Interviewer: Which two sequences are on the table?

Designer: The target is death domain-containing protein CRADD isoform X2, from Dasyatidae: MEPKQRRILRRLRLELADQLRVEQLVQYLYQERVVSQNFLEELEAEPVSVRRTLKLLDYLPGRGPRAFAAFIESLRDEFPWLCRRLEEEERAEDEPEPPEDGLLWLTYKTRL
The binder is a nanobody, which starts as: EVQLVESGGGLVQAGGSLRLSCVASGITVADRGLAWYRQPPGNERDWVATIGSKHIYLADSVKGRFTVSRDNAKNTLYLQMNSLEPEDTATYYCWDISSGIWGQGTLVTVSS

Backbone model:
Amino acid sequence: MEPKQRRILRRLRLELADQLRVEQLVQYLYQERVVSQNFLEELEAEPVSVRRTLKLLDYLPGRGPRAFAAFIESLRDEFPWLCRRLEEEERAEDEPEPPEDGLLWLTYKTRL
Amino acid sequence: EVQLVESGGGLVQAGGSLRLSCVASGITVADRGLAWYRQPPGNERDWVATIGSKHIYLADSVKGRFTVSRDNAKNTLYLQMNSLEPEDTATYYCWDISSGIWGQGTLVTVSS
Repeated sequence: MEPKQRRILRRLRLELADQLRVEQLVQYLYQERVVSQNFLEELEAEPVSVRRTLKLLDYLPGRGPRAFAAFIESLRDEFPWLCRRLEEEERAEDEPEPPEDGLLWLTYKTRL
Repeated sequence: EVQLVESGGGLVQAGGSLRLSCVASGITVADRGLAWYRQPPGNERDWVATIGSKHIYLADSVKGRFTVSRDNAKNTLYLQMNSLEPEDTATYYCWDISSGIWGQGTLVTVSS
């Protein structure tokens, strides 16, 4: 996983933990070989949804160069607002430095 | 036990407005990830809006027409629907993301 993608997951950690149920993602992530069978068993043993989400977020950085893109795709159907947010954050990492009043335009970009 | 009860649905002419309510029990709506989905007749559930602790997200099809809010004193989530179109005809559900619990839904019918 690229450094910029690791930064995004760290920045959005609370928002992802609050708005995600990983049960709906893991079959796709298993199909794409991002998560192992052993990891699925660890998730099943964790009863608390927030802790399951945090376990996945901590696991993904070590799962190769496709893990971030696969994670985004796993969100598209049931969590499209998170899918869109992650795509926006990745584009923001690639953009030039904002203008001198960039705090205002960044605030406008996150307003919906 | 988490329970969500939607109300405020009904028949309205195109261009009209409705406000849907989702009254929660077993949870507190404050600072909680909550969402509105809708299911058009004969179709799958579509995402409409999410209210998180810091951000509000709206589907592109409803931006500028719908708003989402919460009233912590009444433990209630709202969906304000303006400029209604026949394509907005659906059963509307609220969803508590952390518990995975859905309401039973409220029917909105928009006549042309």
Each chain is numbered sequentially, not by an antibody scheme. Every structure and every binding outcome here is computed, not measured.

Interviewer: Where does the nanobody sit?

Designer: On a helical surface of the target: Glu15, Asp18, Gln19, Glu78, Pro80, Trp81, Arg84 and Arg85, plus Arg21 and Phe79 in loops. The binder's Trp47, Thr50 and Tyr57 pack on target Trp81, and its Trp95 on Phe79. Binder Ile97 covers Gln19, Leu20 and Trp81, while binder Asp60 forms a salt bridge with Arg84.

Interviewer: Take glycine in place of His55 in CDR2, with valine in place of Ile97 and asparagine in place of Gly100, both in CDR3. What happens?

Designer: Predicted affinity is lower, so the start remains the working design. Val97 keeps Gln19 and Leu20 but loses Trp81 and a backbone hydrogen bond to Arg21, perhaps partly because it is smaller. Gly55 gives up His55's slight contact with Glu15 and Arg85. Asn100 does gain packing on Arg21.

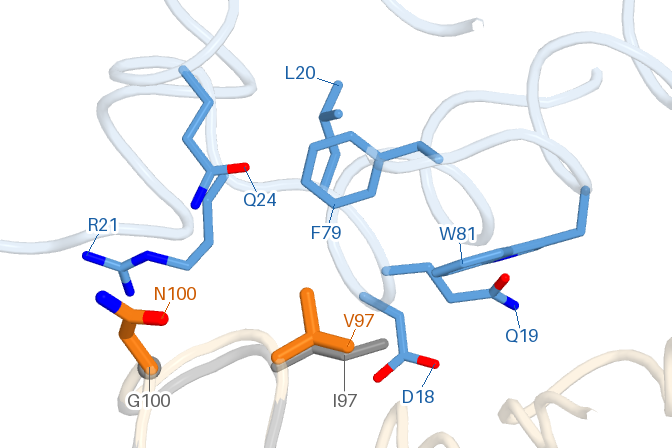
Valine in place of Ile97 and asparagine in place of Gly100, near target Gln19, Arg21 and Trp81; old side chains gray, new ones orange, target residues blue. Dashes in these pictures mark polar contacts in a single prediction; a bond that most other predictions lack is treated as absent in the text.

Interviewer: Next, threonine in place of Gly33 in CDR1 and of Ser98 in CDR3, again with asparagine in place of Gly100?

Designer: This variant outperforms the start in silico, and all three swaps carry forward. Thr33 packs on Gln19, Thr98 adds packing on Asp18 while keeping its backbone hydrogen bond to Arg21, and Asn100 packs on Arg21. Tyr57 loses a hydrogen bond to Glu15. The likely gain is the extra side-chain contact, though the three swaps can't be separated.

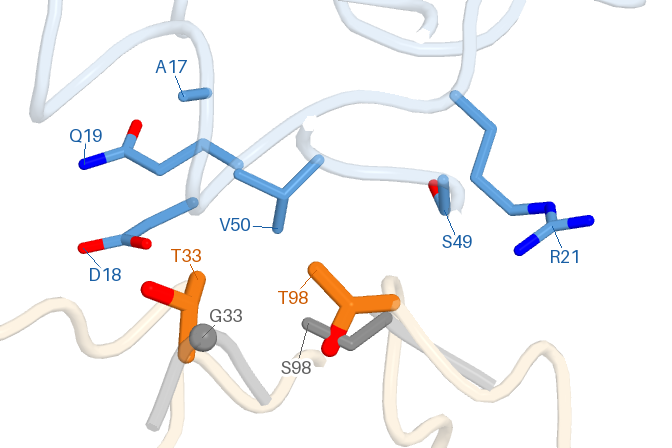
Threonine in place of Ser98 and of Gly33, near target Asp18, Gln19 and Arg21.

Interviewer: What about serine in place of Thr50 in CDR2, lysine in place of Thr98 and alanine in place of Ser99?

Designer: Together they are predicted to be severely damaging, and the model no longer places the binder with confidence. Thr50 had packed on Trp81 and Thr98 on Asp18. Lys98 would sit near both an acid and an arginine, so charge alone doesn't explain the result.

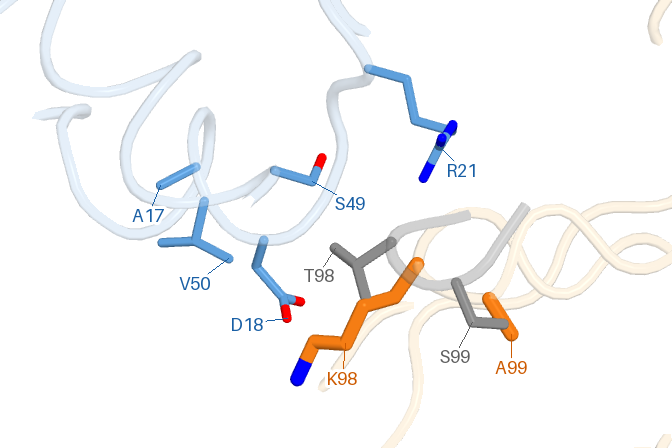
Lysine in place of Thr98 and alanine in place of Ser99, near target Asp18 and Arg21.

Interviewer: And leucine in place of Thr50, glutamate in place of Ile97 and aspartate in place of Asn100?

Designer: Much lower predicted affinity, again without a dependable pose. Ile97 had packed on Gln19, Leu20 and Trp81; a charged glutamate is probably a poor substitute against that largely greasy patch.

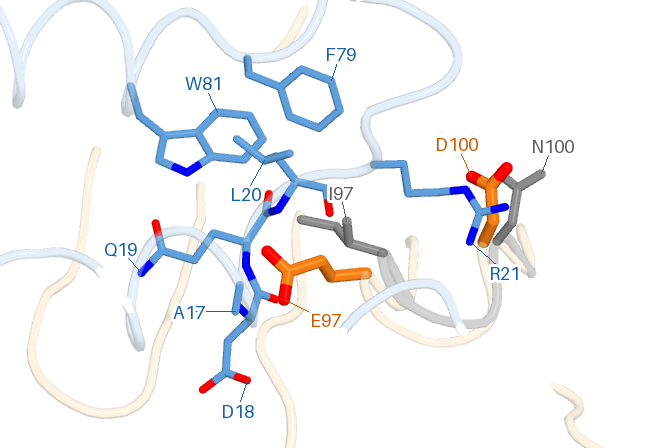
Glutamate in place of Ile97 and aspartate in place of Asn100, laid onto the earlier pose near target Leu20, Arg21 and Trp81.

Interviewer: Now valine in place of His55, threonine in place of Leu58, also in CDR2, and valine in place of Thr98?

Designer: The variant underperforms badly in silico, though its pose holds. Val55 loses the hydrogen bond His55 made to Arg85, which a hydrocarbon side chain can't replace. Thr58 loses the backbone hydrogen bond to Arg84. Val98 keeps the contacts of Thr98, so the losses lie in CDR2.

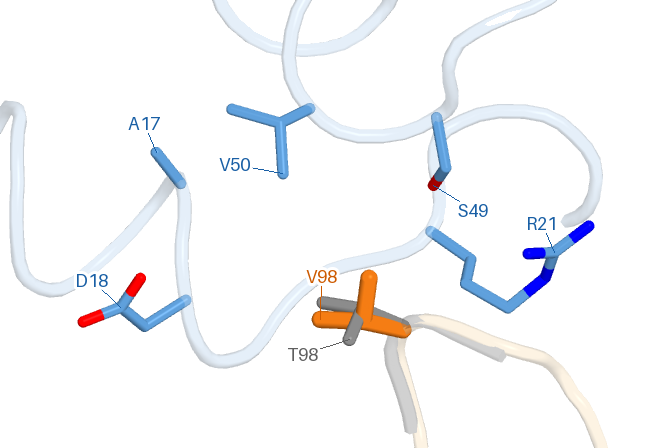
Valine in place of Thr98, near target Asp18 and Arg21.

Interviewer: Glycine in place of Leu58, glutamine in place of Ile97 and histidine in place of Asn100?

Designer: That is expected to hurt a great deal, and the binding pose becomes uncertain. At position 97, polar glutamine replaces a greasy side chain that packed on Leu20 and Trp81, a plausible contributor. The other two swaps can't be cleared.

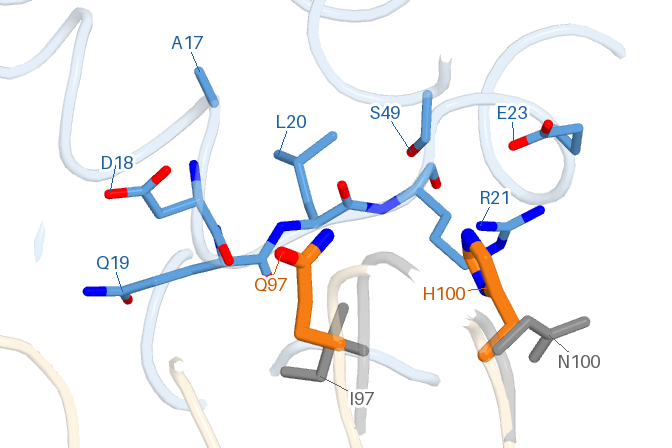
Glutamine in place of Ile97 and histidine in place of Asn100, laid onto the earlier pose near target Gln19, Leu20 and Arg21.

Interviewer: Then valine in place of Thr33, serine in place of Thr98 and arginine in place of Asn100?

Designer: Predicted to be highly damaging, with no reliable placement. Asn100 had packed on Arg21, so arginine there probably sets two positive charges against each other. Serine at 98 is simply the starting residue.

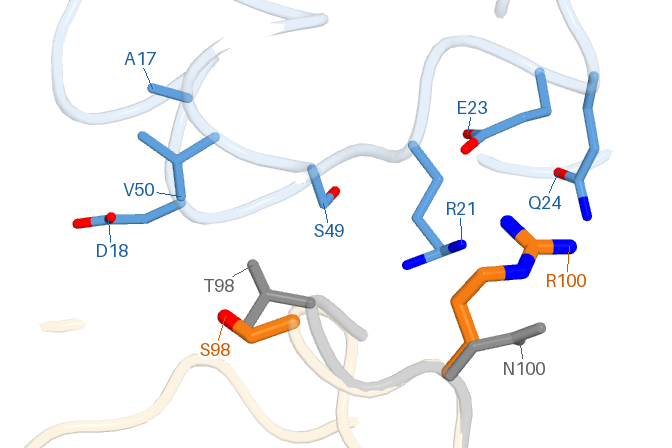
Serine in place of Thr98 and arginine in place of Asn100, laid onto the earlier pose near target Asp18 and Arg21.

Interviewer: Leucine in place of Tyr57 in CDR2, valine in place of Thr98 and lysine in place of Ser99?

Designer: Predicted affinity is far lower, and the modelled complex loses its confident arrangement. Tyr57 had packed on Trp81 and hydrogen-bonded to Arg85. Leucine is greasy but has neither an aromatic ring nor a hydroxyl, which may matter here.

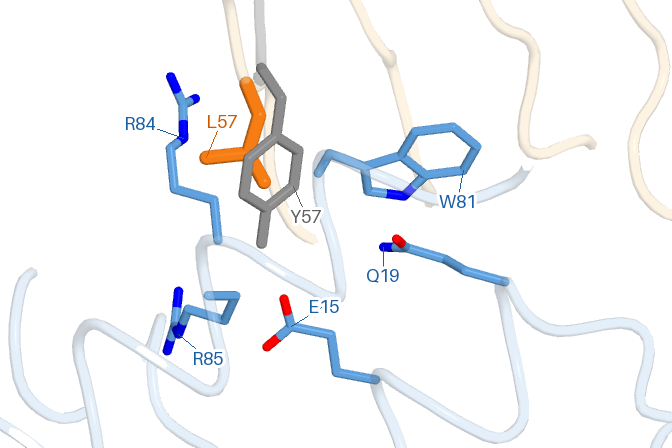
Leucine in place of Tyr57, near target Trp81, Arg84 and Arg85.

Interviewer: Leucine in place of Thr50, valine in place of Tyr57 and threonine in place of Ile97?

Designer: Another steep predicted loss, and the pose can't be trusted. All three original residues packed on Trp81, so the variant disturbs one shared contact from three sides. Which swap does most of the harm is unknown.

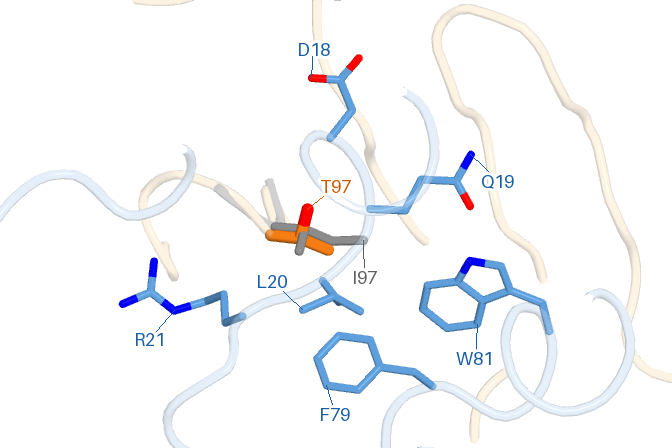
Threonine in place of Ile97, laid onto the earlier pose near target Gln19, Leu20 and Trp81.

Interviewer: Methionine in place of Leu34 in CDR1, serine in place of Gly52 in CDR2 and valine in place of Ile97?

Designer: These swaps are predicted to be advantageous together, and all three join the working design. Ser52 packs on Gln19 and hydrogen-bonds to it, which glycine has no side chain to do. Val97 trades its old contacts for packing on Arg21, and Met34 touches nothing on the target. Elsewhere, Thr33 gains a hydrogen bond to the backbone of Asp18, Ser53 one to Asp18 and His55 one to Glu15, while Thr98 loses its packing on Asp18.

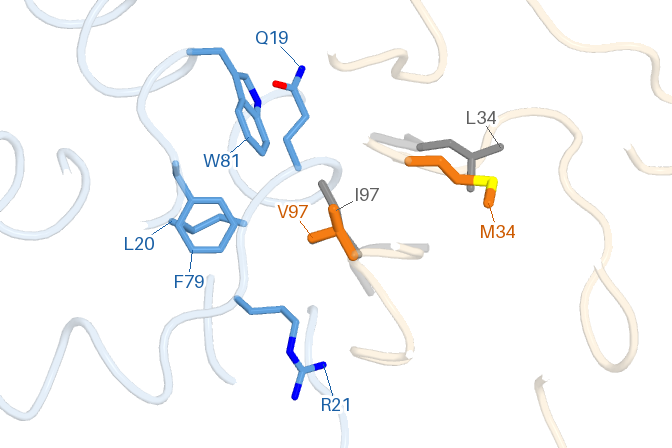
Valine in place of Ile97 and methionine in place of Leu34, near target Gln19, Arg21 and Trp81.

Interviewer: From there, alanine in place of Ser52, asparagine in place of Tyr57 and isoleucine in place of Leu58?

Designer: It underperforms the working design in silico. Ala52 still packs on Gln19 but can't hydrogen-bond through its side chain. Asn57 keeps Trp81 yet loses Tyr57's packing on and hydrogen bond to Gln19. Ile58 preserves the backbone hydrogen bond to Arg84, but His55 loses Glu15.

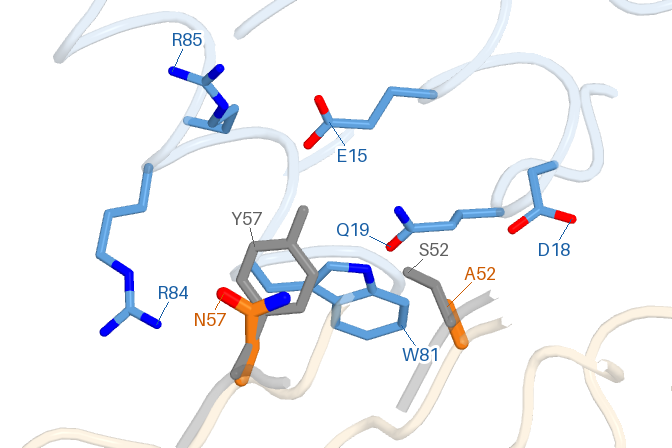
Asparagine in place of Tyr57 and alanine in place of Ser52, near target Glu15, Gln19 and Trp81.

Interviewer: Aspartate in place of Ala30 in CDR1, glycine in place of His55 and tyrosine in place of Leu58?

Designer: Expected to hurt badly. Gly55 has no side chain to keep the hydrogen bond to Glu15. Tyr58 retains the backbone hydrogen bond to Arg84, but framework Tyr37 stops packing on Trp81. Position 30 has no target contact before or after.

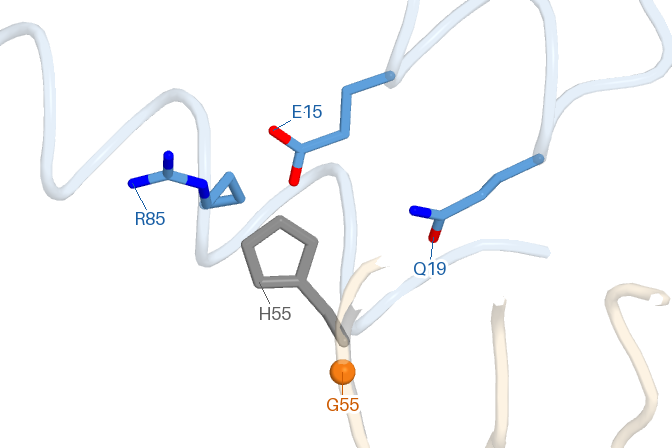
Glycine in place of His55, near target Glu15, Gln19 and Arg85.

Interviewer: Glycine in place of His55 and tyrosine in place of Leu58 once more, now with leucine in place of Ile56 in CDR2?

Designer: Predicted affinity drops sharply here too. The hydrogen bond from His55 to Glu15 goes, Tyr37 again leaves Trp81, and Tyr57 loses Gln19. Lys54 gains packing on Glu15, which doesn't compensate. Position 56 makes no contact either way, so suspicion falls on the shared pair, without separating them.

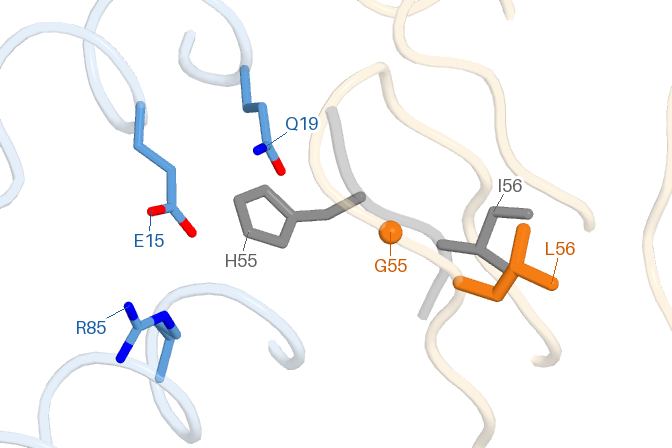
Glycine in place of His55 and leucine in place of Ile56, near target Glu15, Gln19 and Arg85.

Interviewer: Tyrosine in place of Asp31 in CDR1, glutamate in place of Thr50 and aspartate in place of Tyr57?

Designer: Predicted to be very damaging, and no firm pose survives. Thr50 and Tyr57 both pack on Trp81; replacing them with two small or flexible acids probably suits that aromatic surface poorly.

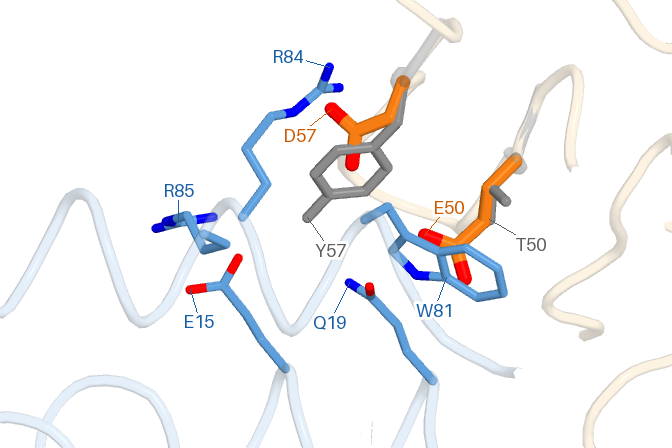
Aspartate in place of Tyr57 and glutamate in place of Thr50, laid onto the earlier pose near target Gln19 and Trp81.

Interviewer: Tyrosine in place of Thr50, with glutamate in place of both Leu58 and Asn100?

Designer: The variant falls far behind in silico, its pose unresolved. Tyr50 is much bulkier than threonine and may not fit against Trp81. The new acids would lie near Arg84 and Arg21, so simple charge attraction evidently isn't enough.

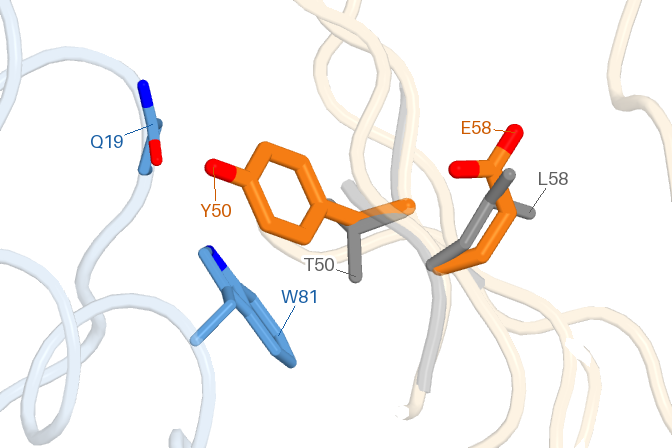
Tyrosine in place of Thr50 and glutamate in place of Leu58, laid onto the earlier pose near target Gln19 and Trp81.

Interviewer: Aspartate in place of Ser52, threonine in place of Ser53 in CDR2 and tyrosine in place of Thr98?

Designer: Predicted affinity is lower. Asp52 keeps a hydrogen bond to Gln19 but brings its negative charge close to Glu15, a likely penalty. Thr53 loses the hydrogen bond to Asp18. Tyr98 gains packing on Asp18 and Gln19, yet this doesn't offset the rest.

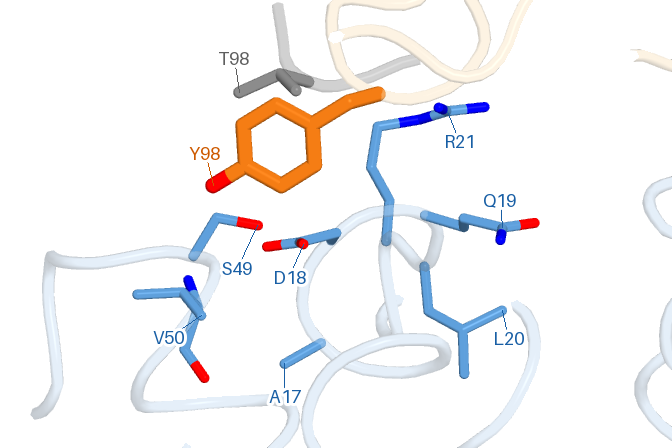
Tyrosine in place of Thr98, near target Asp18, Gln19 and Arg21.

Interviewer: Methionine in place of Thr50, phenylalanine in place of Trp95 in CDR3 and tryptophan in place of Thr98?

Designer: A large predicted loss, with the binder no longer confidently docked. Trp95 packs on Glu78 and Phe79, and phenylalanine, though aromatic, is smaller. That may contribute, but the contacts can't apportion blame.

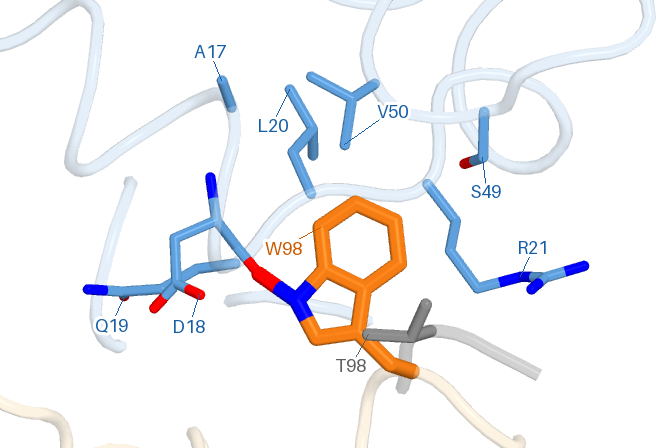
Tryptophan in place of Thr98, near target Asp18, Gln19 and Arg21.

Interviewer: Isoleucine in place of Val29 in CDR1, asparagine in place of Ser53 and glycine in place of His55?

Designer: Expected to hurt, though less drastically. Asn53 only grazes Asp18, where Ser53 hydrogen-bonds, and Gly55 loses Glu15. Tyr57 also leaves Gln19, and Val97 leaves Arg21. Lys54 picks up packing on Glu15; position 29 stays out of contact.

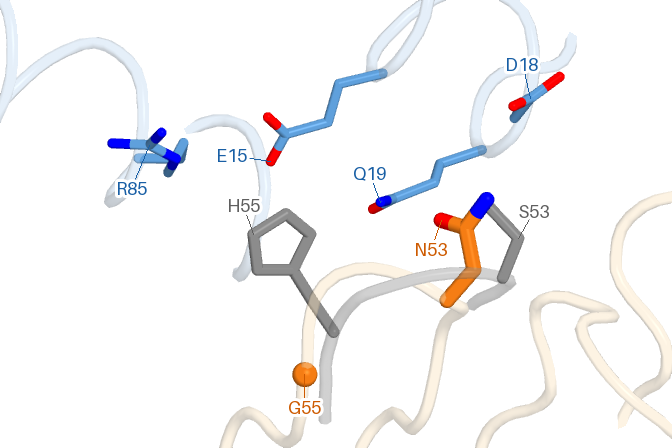
Glycine in place of His55 and asparagine in place of Ser53, near target Glu15, Asp18 and Gln19.

Interviewer: Isoleucine in place of Thr50, lysine in place of His55 and arginine in place of Tyr57?

Designer: Predicted to be strongly damaging, and the pose dissolves. Arg57 lacks the aromatic ring that Tyr57 packs on Trp81, a probable cost. Lys55 could in principle attract Glu15, but that doesn't rescue the variant.

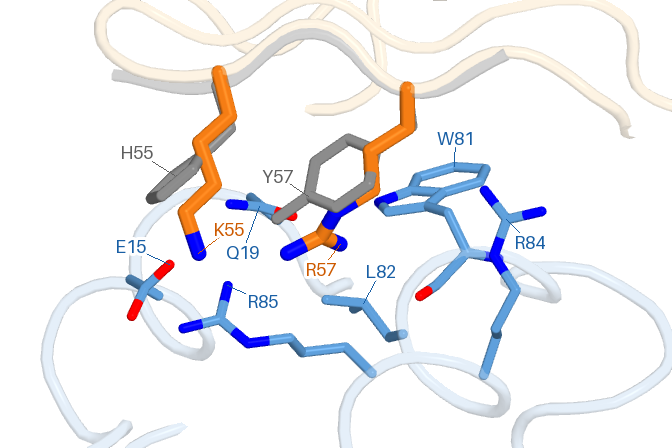
Arginine in place of Tyr57 and lysine in place of His55, laid onto the earlier pose near target Glu15, Gln19 and Trp81.

Interviewer: So which design leads overall?

Designer: The one carrying Thr33, Met34, Ser52, Val97, Thr98 and Asn100, with predicted affinity far higher than the start: EVQLVESGGGLVQAGGSLRLSCVASGITVADRTMAWYRQPPGNERDWVATISSKHIYLADSVKGRFTVSRDNAKNTLYLQMNSLEPEDTATYYCWDVTSNIWGQGTLVTVSS

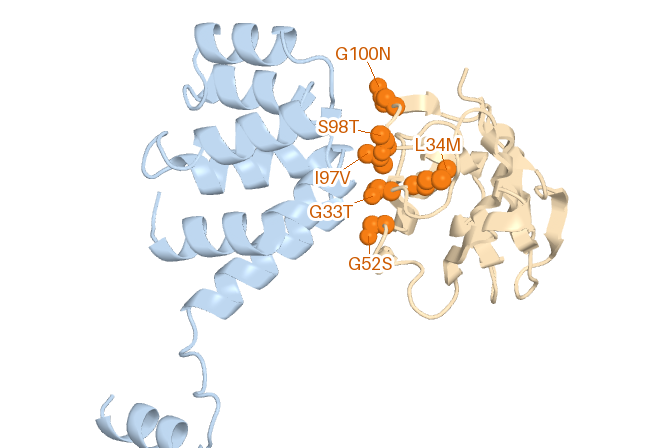
The whole complex, target pale blue and binder pale orange, with the side chains that differ from the start as orange spheres.

Interviewer: What does this target want from a binder?

Designer: The predictions favor an aromatic platform around Trp81 and Phe79: Tyr37, Trp47, Tyr57 and Trp95. Keep threonine at 50; every variant replacing it, with small, greasy, bulky or acidic residues, loses its pose, though always alongside other swaps. Keep tyrosine at 57 as well.

Beside it, small hydroxyl side chains at 33, 52 and 53 suit Asp18 and Gln19, and His55 suits Glu15. Avoid glycine at 55 and an acid at 52. Leu58 is best left alone, even though some replacements keep its backbone hydrogen bond.

In CDR3, a compact greasy residue fits 97; polar or charged ones there appear only in variants that fare far worse. Threonine at 98 and asparagine at 100 belong to the leading design, but asparagine also appears in a losing variant, so its own value is unproven. Near Arg21, avoid adding positive charge at 100, and don't count on an acid to help.